# A helical minibinder against the strands of Cas2

The target is the type I-E CRISPR-associated endoribonuclease Cas2 from Spirochaetia, or possibly one domain of it. Its site is a largely hydrophobic stretch of beta strands with polar loops alongside, and the 84-residue binder lays helices 2, 3 and 4 across it.

Target sequence: MVVIMLEKSTPSQRGEMSRLAIEVKSGVFVADISSRVRDKLWEKISKKWGLDAIMIYSSNSEQSYRIQFNGDPSREVINFDGIQLICKPKK

Starting binder: SRERNRRIFEEVLRLLRDFKRNHPDPTPEDQARLIRRLYRLLRENGRGRPANVAAYAIALLYINYGDDEDMRETAERIFELAVR

Computed backbone of the complex, before any changes:
């Protein structure tokens, strides 16, 4: 299971997302896709489209999830005591 | 089962509501404590289940991006998609 949040996207980009995922709220997508498809999708979001995005997905980590993040630092991903969190940047 | 998943979802929402009430501007330590509580709640559900990932994702998004009314509806949809 993968959960993806896009902060800004075009209608065309959202249309492409909807081929693999269900948009449960504006900018929030849920997909049941393989790790190979997930990584390819993330490369498109982060590199081809360059979007501000967060992806939360299943992992073999102790907390059973991993977070990837791209773009604008309105939030950041940190590791606190071995736990990945989403926090406001300190600046 | 459907009944078990509903109980887990309602307990997750209760933990999140309590957390937001008690921590309007949470520190990383506050958030980590919440995630550890979720871990204890979810380990009885079985490791690696999609419902567990949904619970973590809902918590992380709810703390950082959601408001209460919209988040409950969104959380329910995420959780329903995670359980089959």
């Amino acid at each position: 299971m993968v959960v993806i949040m896009l902060e800004k996207s075009t209608p065309s980009q959202r249309g492409e997302m909807s081929r693999l995922a269900i948009e449960v709220k504006s900018g929030v997508f849920v997909a049941d896709i393989s790790s190979r498809v997930r990584d390819k999708l993330w490369e498109k979001i982060s590199k081809k489209w360059g979007l501000d995005a967060i992806m939360i997905y299943s992992s073999n980590s102790e907390q059973s999830y991993r977070i990837q993040f791209n773009g604008d630092p309105s939030r950041e991903v940190i590791n606190f005591d071995g736990i990945q969190l989403i926090c406001k940047p300190k600046k | 089962s459907r009944e078990r998943n509903r109980r887990i979802f309602e307990e997750v929402l209760r933990l999140l509501r309590d957390f937001k009430r008690n921590h309007p501007d949470p520190t990383p330590e506050d958030q980590a404590r919440l995630i550890r509580r979720l871990y204890r709640l979810l380990r009885e559900n079985g490791r690696g289940r999609p419902a567990n990932v949904a619970a973590y994702a809902i918590a992380l998004l709810y703390i950082n991006y959601g408001d209460d009314e919209d988040m409950r509806e969104t959380a329910e949809r995420i959780f329903e998609l995670a359980v089959r």

All structures and statements about binding here come from calculation, with nothing measured. Substitutions are always in the binder, and each variant is built on and compared with the best design so far.

## The nonpolar surface under the helices

Pro28Leu + Gln31Lys + Arg77Phe changes helix 2 residues lying on target Ile78, Phe80, Cys87 and Leu85, and a helix 4 arginine on target Val24. Predicted affinity falls sharply. Phe77 adds target Ile22, but Leu28 loses target Cys87, and binder Pro50 leaves target Met1. No single substitution can be blamed.

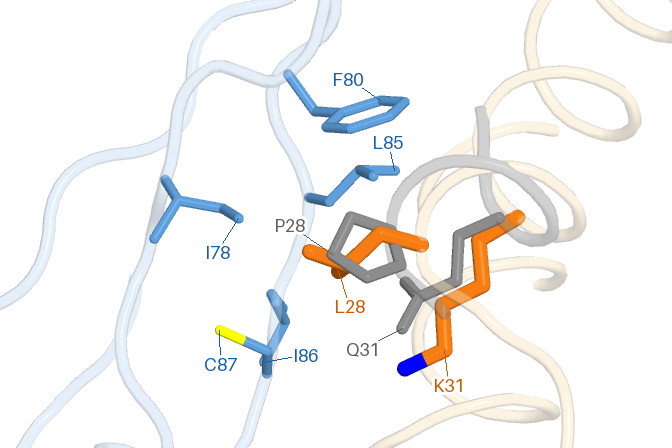
Pro28Leu and Gln31Lys near target Phe80, Leu85 and Cys87, with old side chains gray, new ones orange and target residues blue. Here and below, any dashes link polar atoms that lie close in one sampled model; some don't hold up in repeat predictions, and the text doesn't count them.

In Glu29Met + Leu60Lys + Leu81Ile, the original residues touch target Phe80, Ile86, and Ile22 and Val30, respectively. The variant ranks lower. Met29 keeps its contact, Ile81 loses target Ile22, and Lys60 trades packing for a hydrogen bond to the backbone of target Ile86. Poorer nonpolar packing may be the cost.

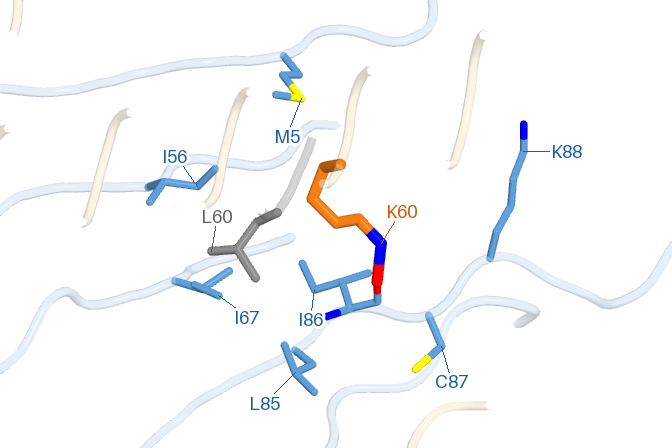
Leu60Lys near target Met5, Ile56 and Ile86.

Val53Thr alters a helix 3 residue resting on target Tyr57 and Ser58. It is predicted to be harmless, though no gain. The similarly shaped threonine keeps the packing and hydrogen-bonds to target Ser58, perhaps just repaying the cost of burying a hydroxyl.

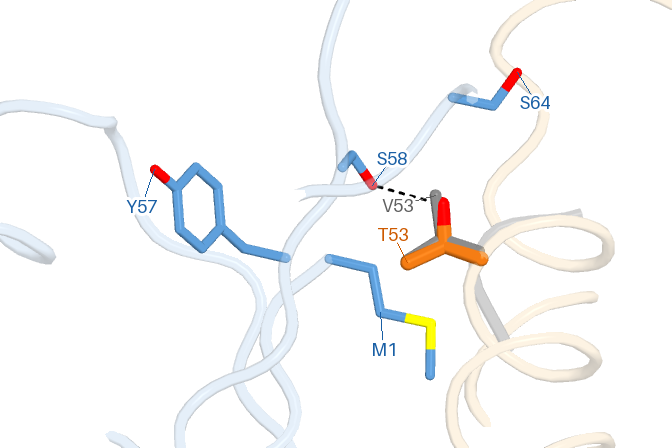
Val53Thr beside target Tyr57 and Ser58.

Leu60Pro replaces the leucine on target Ile86, and is computed to be unfavorable. Proline touches target Ile56 as well as Ile86, but it lacks a backbone NH and probably strains helix 3.

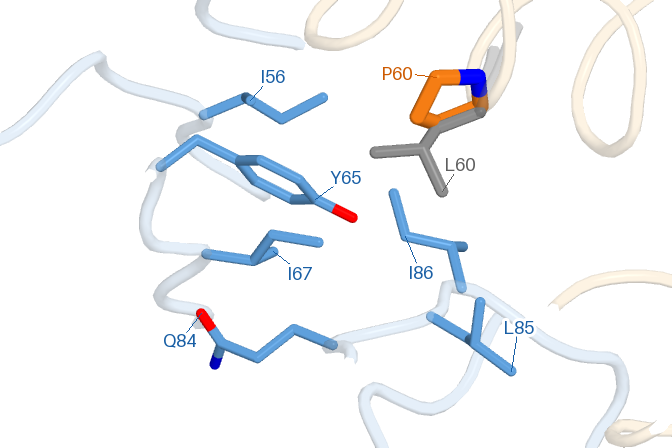
Leu60Pro near target Ile56 and Ile86.

Arg36Ala + Leu60Lys + Arg77Lys changes that leucine, the arginine on target Val24, and Arg36, which forms a salt bridge with target Asp81 and leans on target Ile83. This ranks far lower. Lys77 holds its place, but Ala36 has no lasting contact and Lys60 only grazes target Met5. Helix 2 also slips off target Leu85, suggesting a wider loosening.

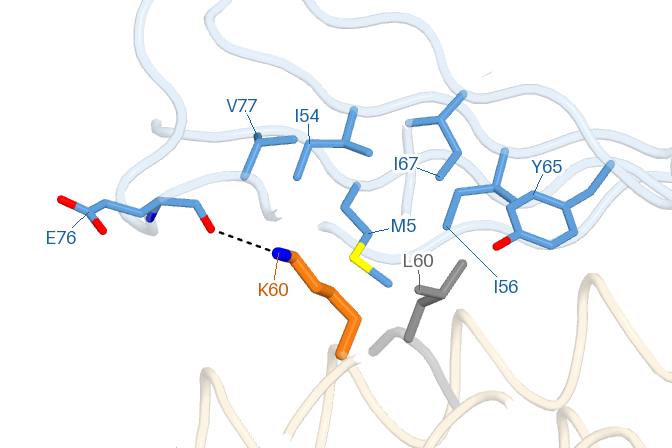
Leu60Lys near target Met5, Ile56 and Ile67.

Ile78Leu swaps isomers in helix 4, against target Val24. Predicted affinity falls. Leucine reaches target Val3 and Val30 too, so the contacts do not explain the loss.

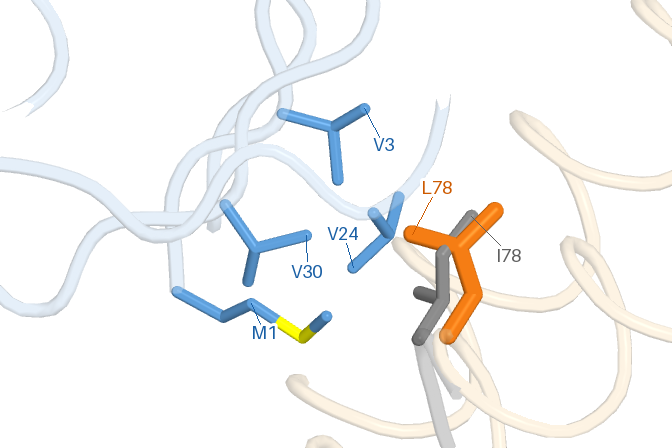
Ile78Leu among target Val3, Val24 and Val30.

Pro28Gln + Glu29Asp + Ile78Val alters the same isoleucine and the helix 2 pair that covers target Phe80. The combination is predicted to be harmful. Gln28 and Asp29 keep their partners, while Val78 hardly reaches target Val24. A gap under helix 4 is one possible cause.

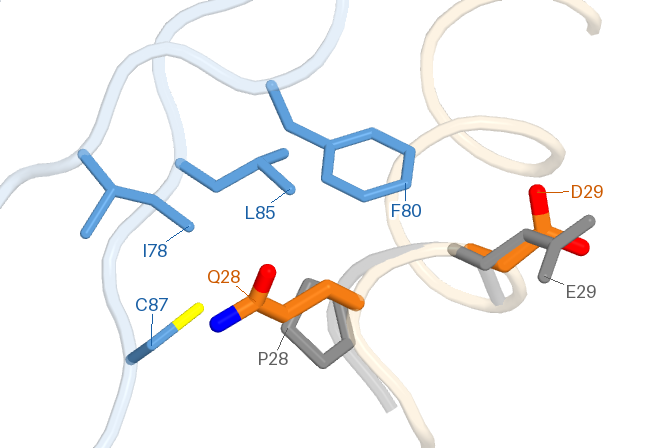
Pro28Gln and Glu29Asp near target Ile78, Phe80 and Cys87.

Ile35Val trims a helix 2 residue that only brushes target Tyr65, Ile83 and Leu85. It ranks higher and is carried forward. Valine settles against target Ile83, so the smaller side chain may let the helix seat better.

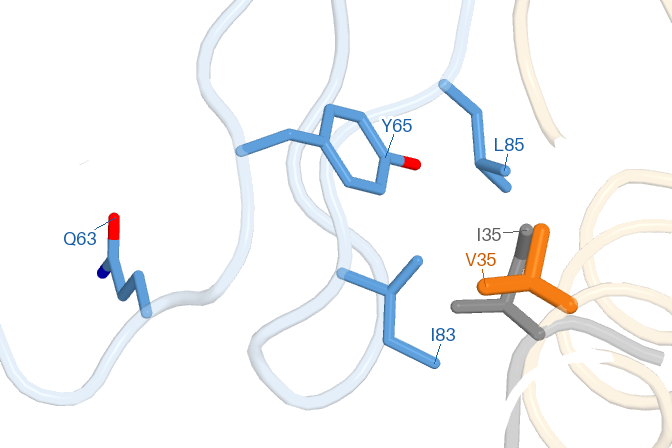
Ile35Val near target Tyr65, Ile83 and Leu85.

## The polar rim and the strands beside it

Arg49Leu removes a helix 3 arginine that hydrogen-bonds to the backbone of target Ser59 and Asn60 and lies against Ser64 in the same loop. It is computed to be strongly unfavorable. Leucine retains only target Ser64, and binder Tyr56 loses target Ile56 and Ile67. Leucine seems to fit this polar loop poorly, disturbing packing further along the helix.

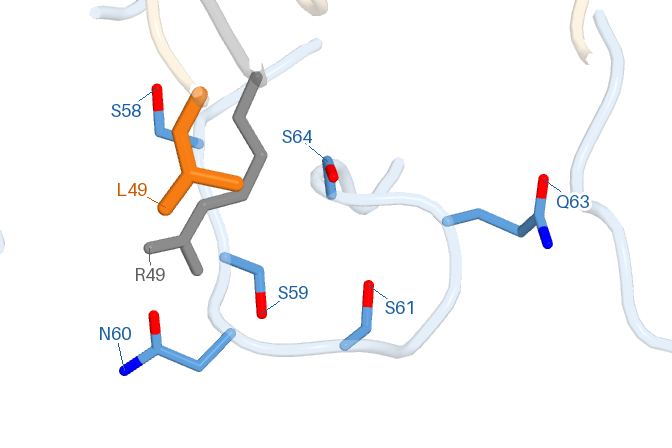
Arg49Leu beside target Ser59, Asn60 and Ser64.

Tyr65Glu replaces a binder tyrosine that scarcely meets target Glu7. Predicted affinity rises, and the glutamate is kept. It forms a salt bridge with target Lys25, a likely source of the gain. Elsewhere, binder Gln31 acquires a hydrogen bond to the backbone of target Ile86.

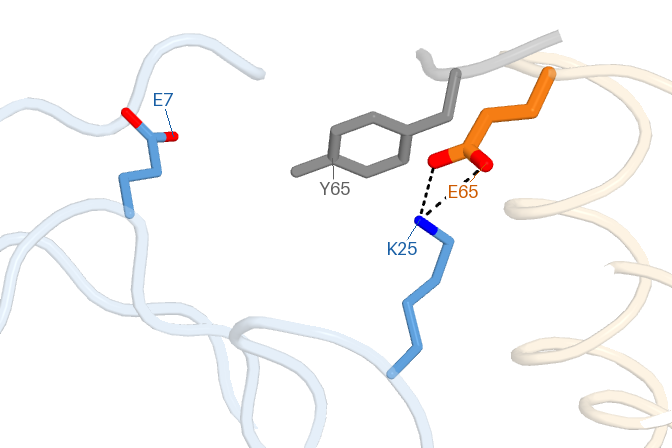
Tyr65Glu with target Glu7 and Lys25.

Gln31His changes that glutamine, which also lies on target Leu85. The variant ranks lower. Histidine keeps the packing but not the hydrogen bond, perhaps because its ring cannot take up the flexible amide's geometry.

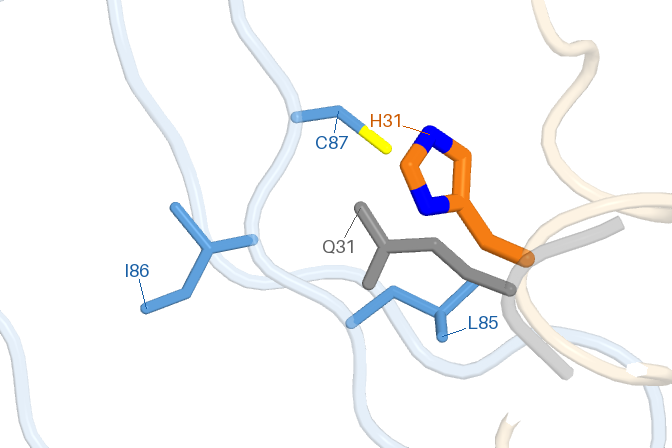
Gln31His beside target Leu85 and Ile86.

Leu60Val shortens the side chain on target Ile86, and is predicted to be harmful. Valine touches target Met5 as well, but helix 2 loses its contacts with target Ile83, Cys87 and the Ile86 backbone. In this background, the shorter residue may shift how the helices sit.

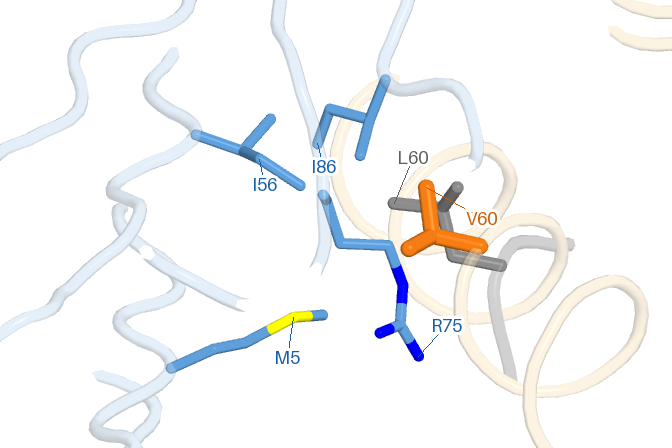
Leu60Val near target Met5 and Ile86.

Tyr39Arg + Pro50Lys + Leu61Glu puts charges where the binder meets target Gln63, Met1 and Lys25, respectively. Predicted affinity falls steeply. Arg39 bonds to the backbone of target Glu62, and Lys50 and Glu61 form salt bridges with target Asp32 and Lys25, while binder Gln31 loses its hydrogen bond. The new pairs may not repay the cost of stripping water from these charges.

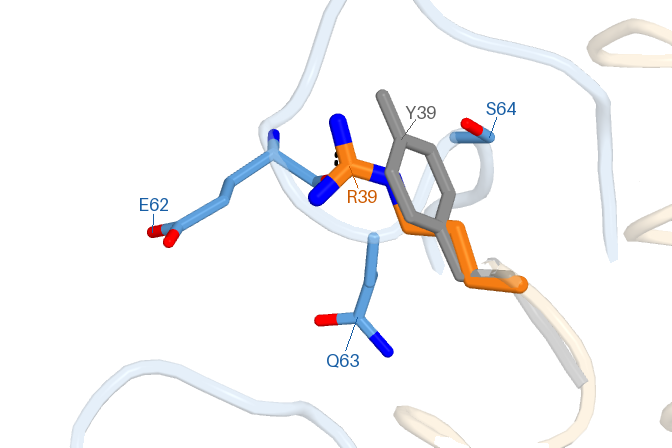
Tyr39Arg beside target Glu62 and Gln63.

Glu29Arg + Gln31Leu + Pro50Lys replaces the residues on target Phe80, on Leu85 and the Ile86 backbone, and on Met1. It is computed to be unfavorable. The packing survives and Lys50 again pairs with target Asp32, but leucine's side chain cannot hydrogen-bond, which may contribute.

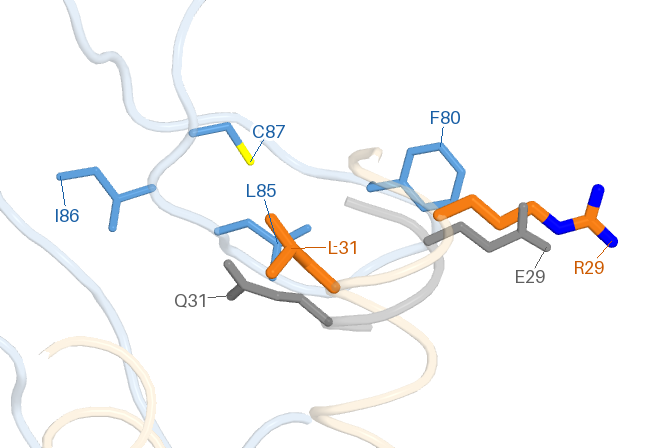
Gln31Leu and Glu29Arg near target Phe80, Leu85 and Ile86.

Tyr39Arg alone exchanges the helix 2 ring that rests on target Gln63. It ranks lower. Arginine keeps that contact and bonds to the backbone of target Glu62, but binder Gln31 again loses its hydrogen bond, hinting at a displaced helix.

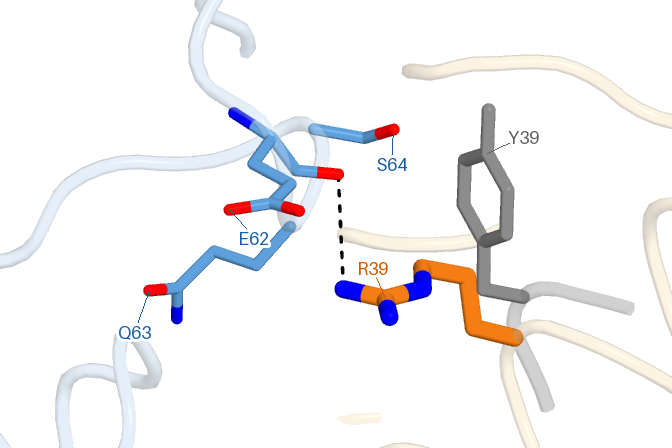
Tyr39Arg near target Glu62, Gln63 and Ser64.

Asn64Leu replaces a helix 3 asparagine hydrogen-bonded to target Arg75. Predicted affinity falls. Leucine merely leans on the arginine, and binder Gln31 loses its bond too. A polar side chain probably suits this charged neighbor better.

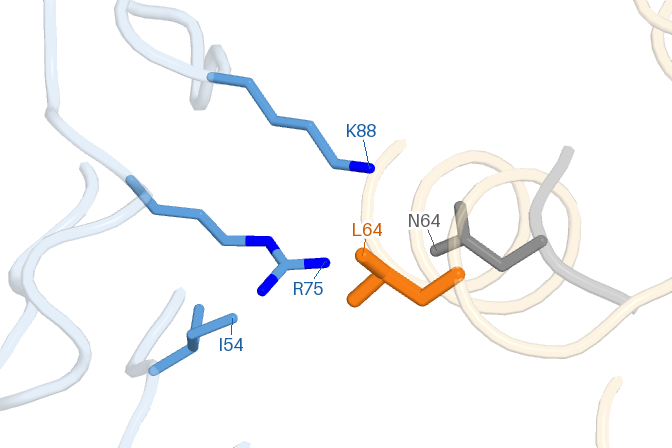
Asn64Leu beside target Arg75 and Lys88.

## The footprint of helix 3

Arg49Pro + Asn52Met + Leu60Val changes the arginine on target Ser59 and Ser64, an asparagine also on Ser64, and the leucine on target Ile86. The set is predicted to be helpful, and all three are carried forward. Pro49 lies on target Ser58 and Ser64, Met52 extends to target Tyr65, and Val60 adds target Met5. Proline often suits the start of a helix, and methionine can cover an aromatic ring. Since Leu60Val alone ranked lower, the gain probably comes from the other substitutions or from the combination.

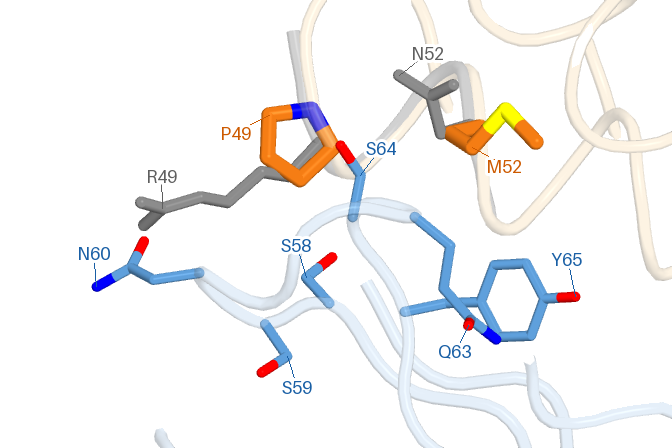
Arg49Pro and Asn52Met near target Ser58, Ser64 and Tyr65.

Ala57Thr enlarges the residue facing target Val3. Predicted affinity is essentially unchanged, and alanine stays. Threonine keeps the contact, but binder Val60 and Leu61 leave target Met5, so the extra bulk seems only to rearrange the packing.

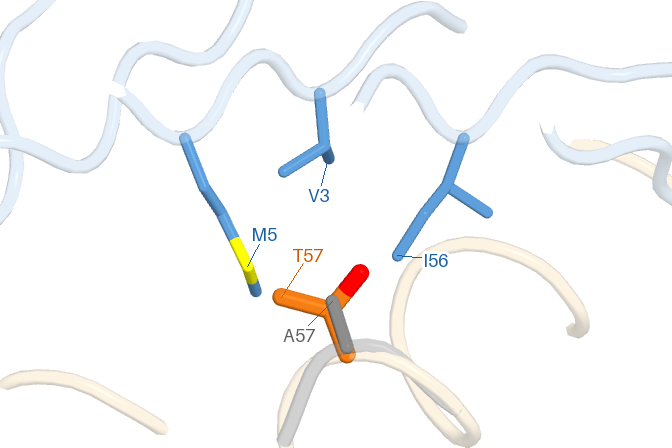
Ala57Thr near target Val3 and Met5.

Pro49Gln replaces the proline on target Ser58 and Ser64. It ranks about level, and proline is retained. Glutamine hydrogen-bonds to target Asn60 and the Ser59 backbone, while binder Gln31 loses its bond to target Ile86. These changes may offset each other.

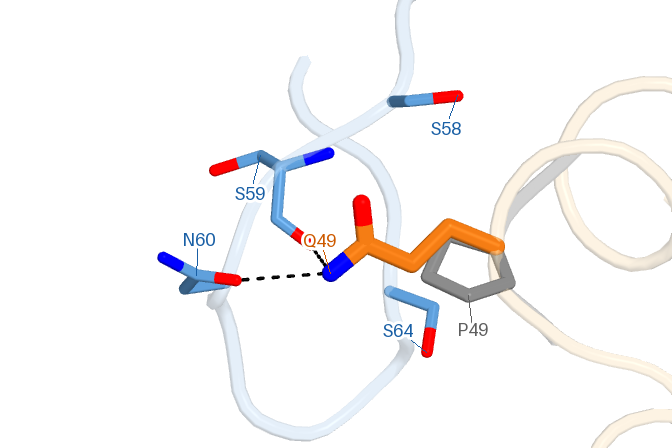
Pro49Gln beside target Ser58, Ser59 and Asn60.

## What this surface asks of a binder

The overall best design carries Ile35Val + Arg49Pro + Asn52Met + Leu60Val + Tyr65Glu. It ranks far higher than the start, and its interface is modelled with confidence.

Final binder: SRERNRRIFEEVLRLLRDFKRNHPDPTPEDQARLVRRLYRLLRENGRGPPAMVAAYAIAVLYINEGDDEDMRETAERIFELAVR

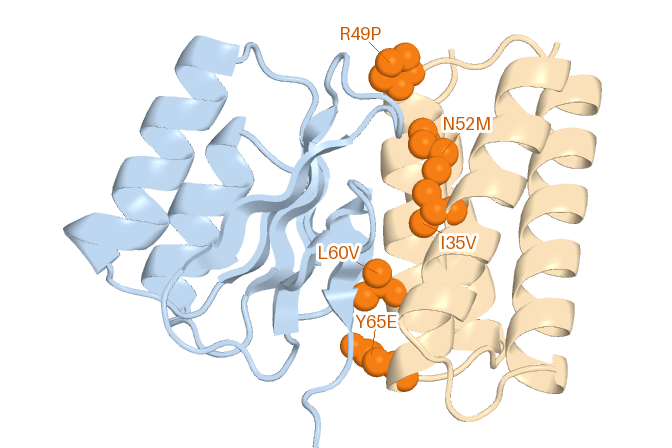
The final complex, with the target pale blue, the binder pale orange and side chains that differ from the start as orange spheres.

The predictions favor a closely fitted nonpolar center. On helix 3, Met52 and Tyr56 cover target Tyr65, while the compact Val53, Ala57 and Val60 meet target Tyr57, Val3, and Met5 and Ile86, respectively. Threonine is tolerated at 53 and 57. On helix 2, Pro28 covers target Phe80, and valine is preferred to isoleucine at 35, against target Ile83. On helix 4, Ile78 and Leu81 lie over target Val24, Ile22 and Val30, with isoleucine preferred to leucine at 78.

At the edges, they favor binder Glu65 opposite target Lys25, Gln31 by the backbone of target Ile86, Asn64 beside target Arg75, and tyrosine over arginine at 39. Proline and glutamine do about equally well at 49.

They argue against leucine at 49 or 64, proline at 60, and combinations that put charges at packing positions 50, 60 or 61. Added contacts alone do not raise predicted affinity, and a substitution should be judged with its neighbors, as Val60 shows.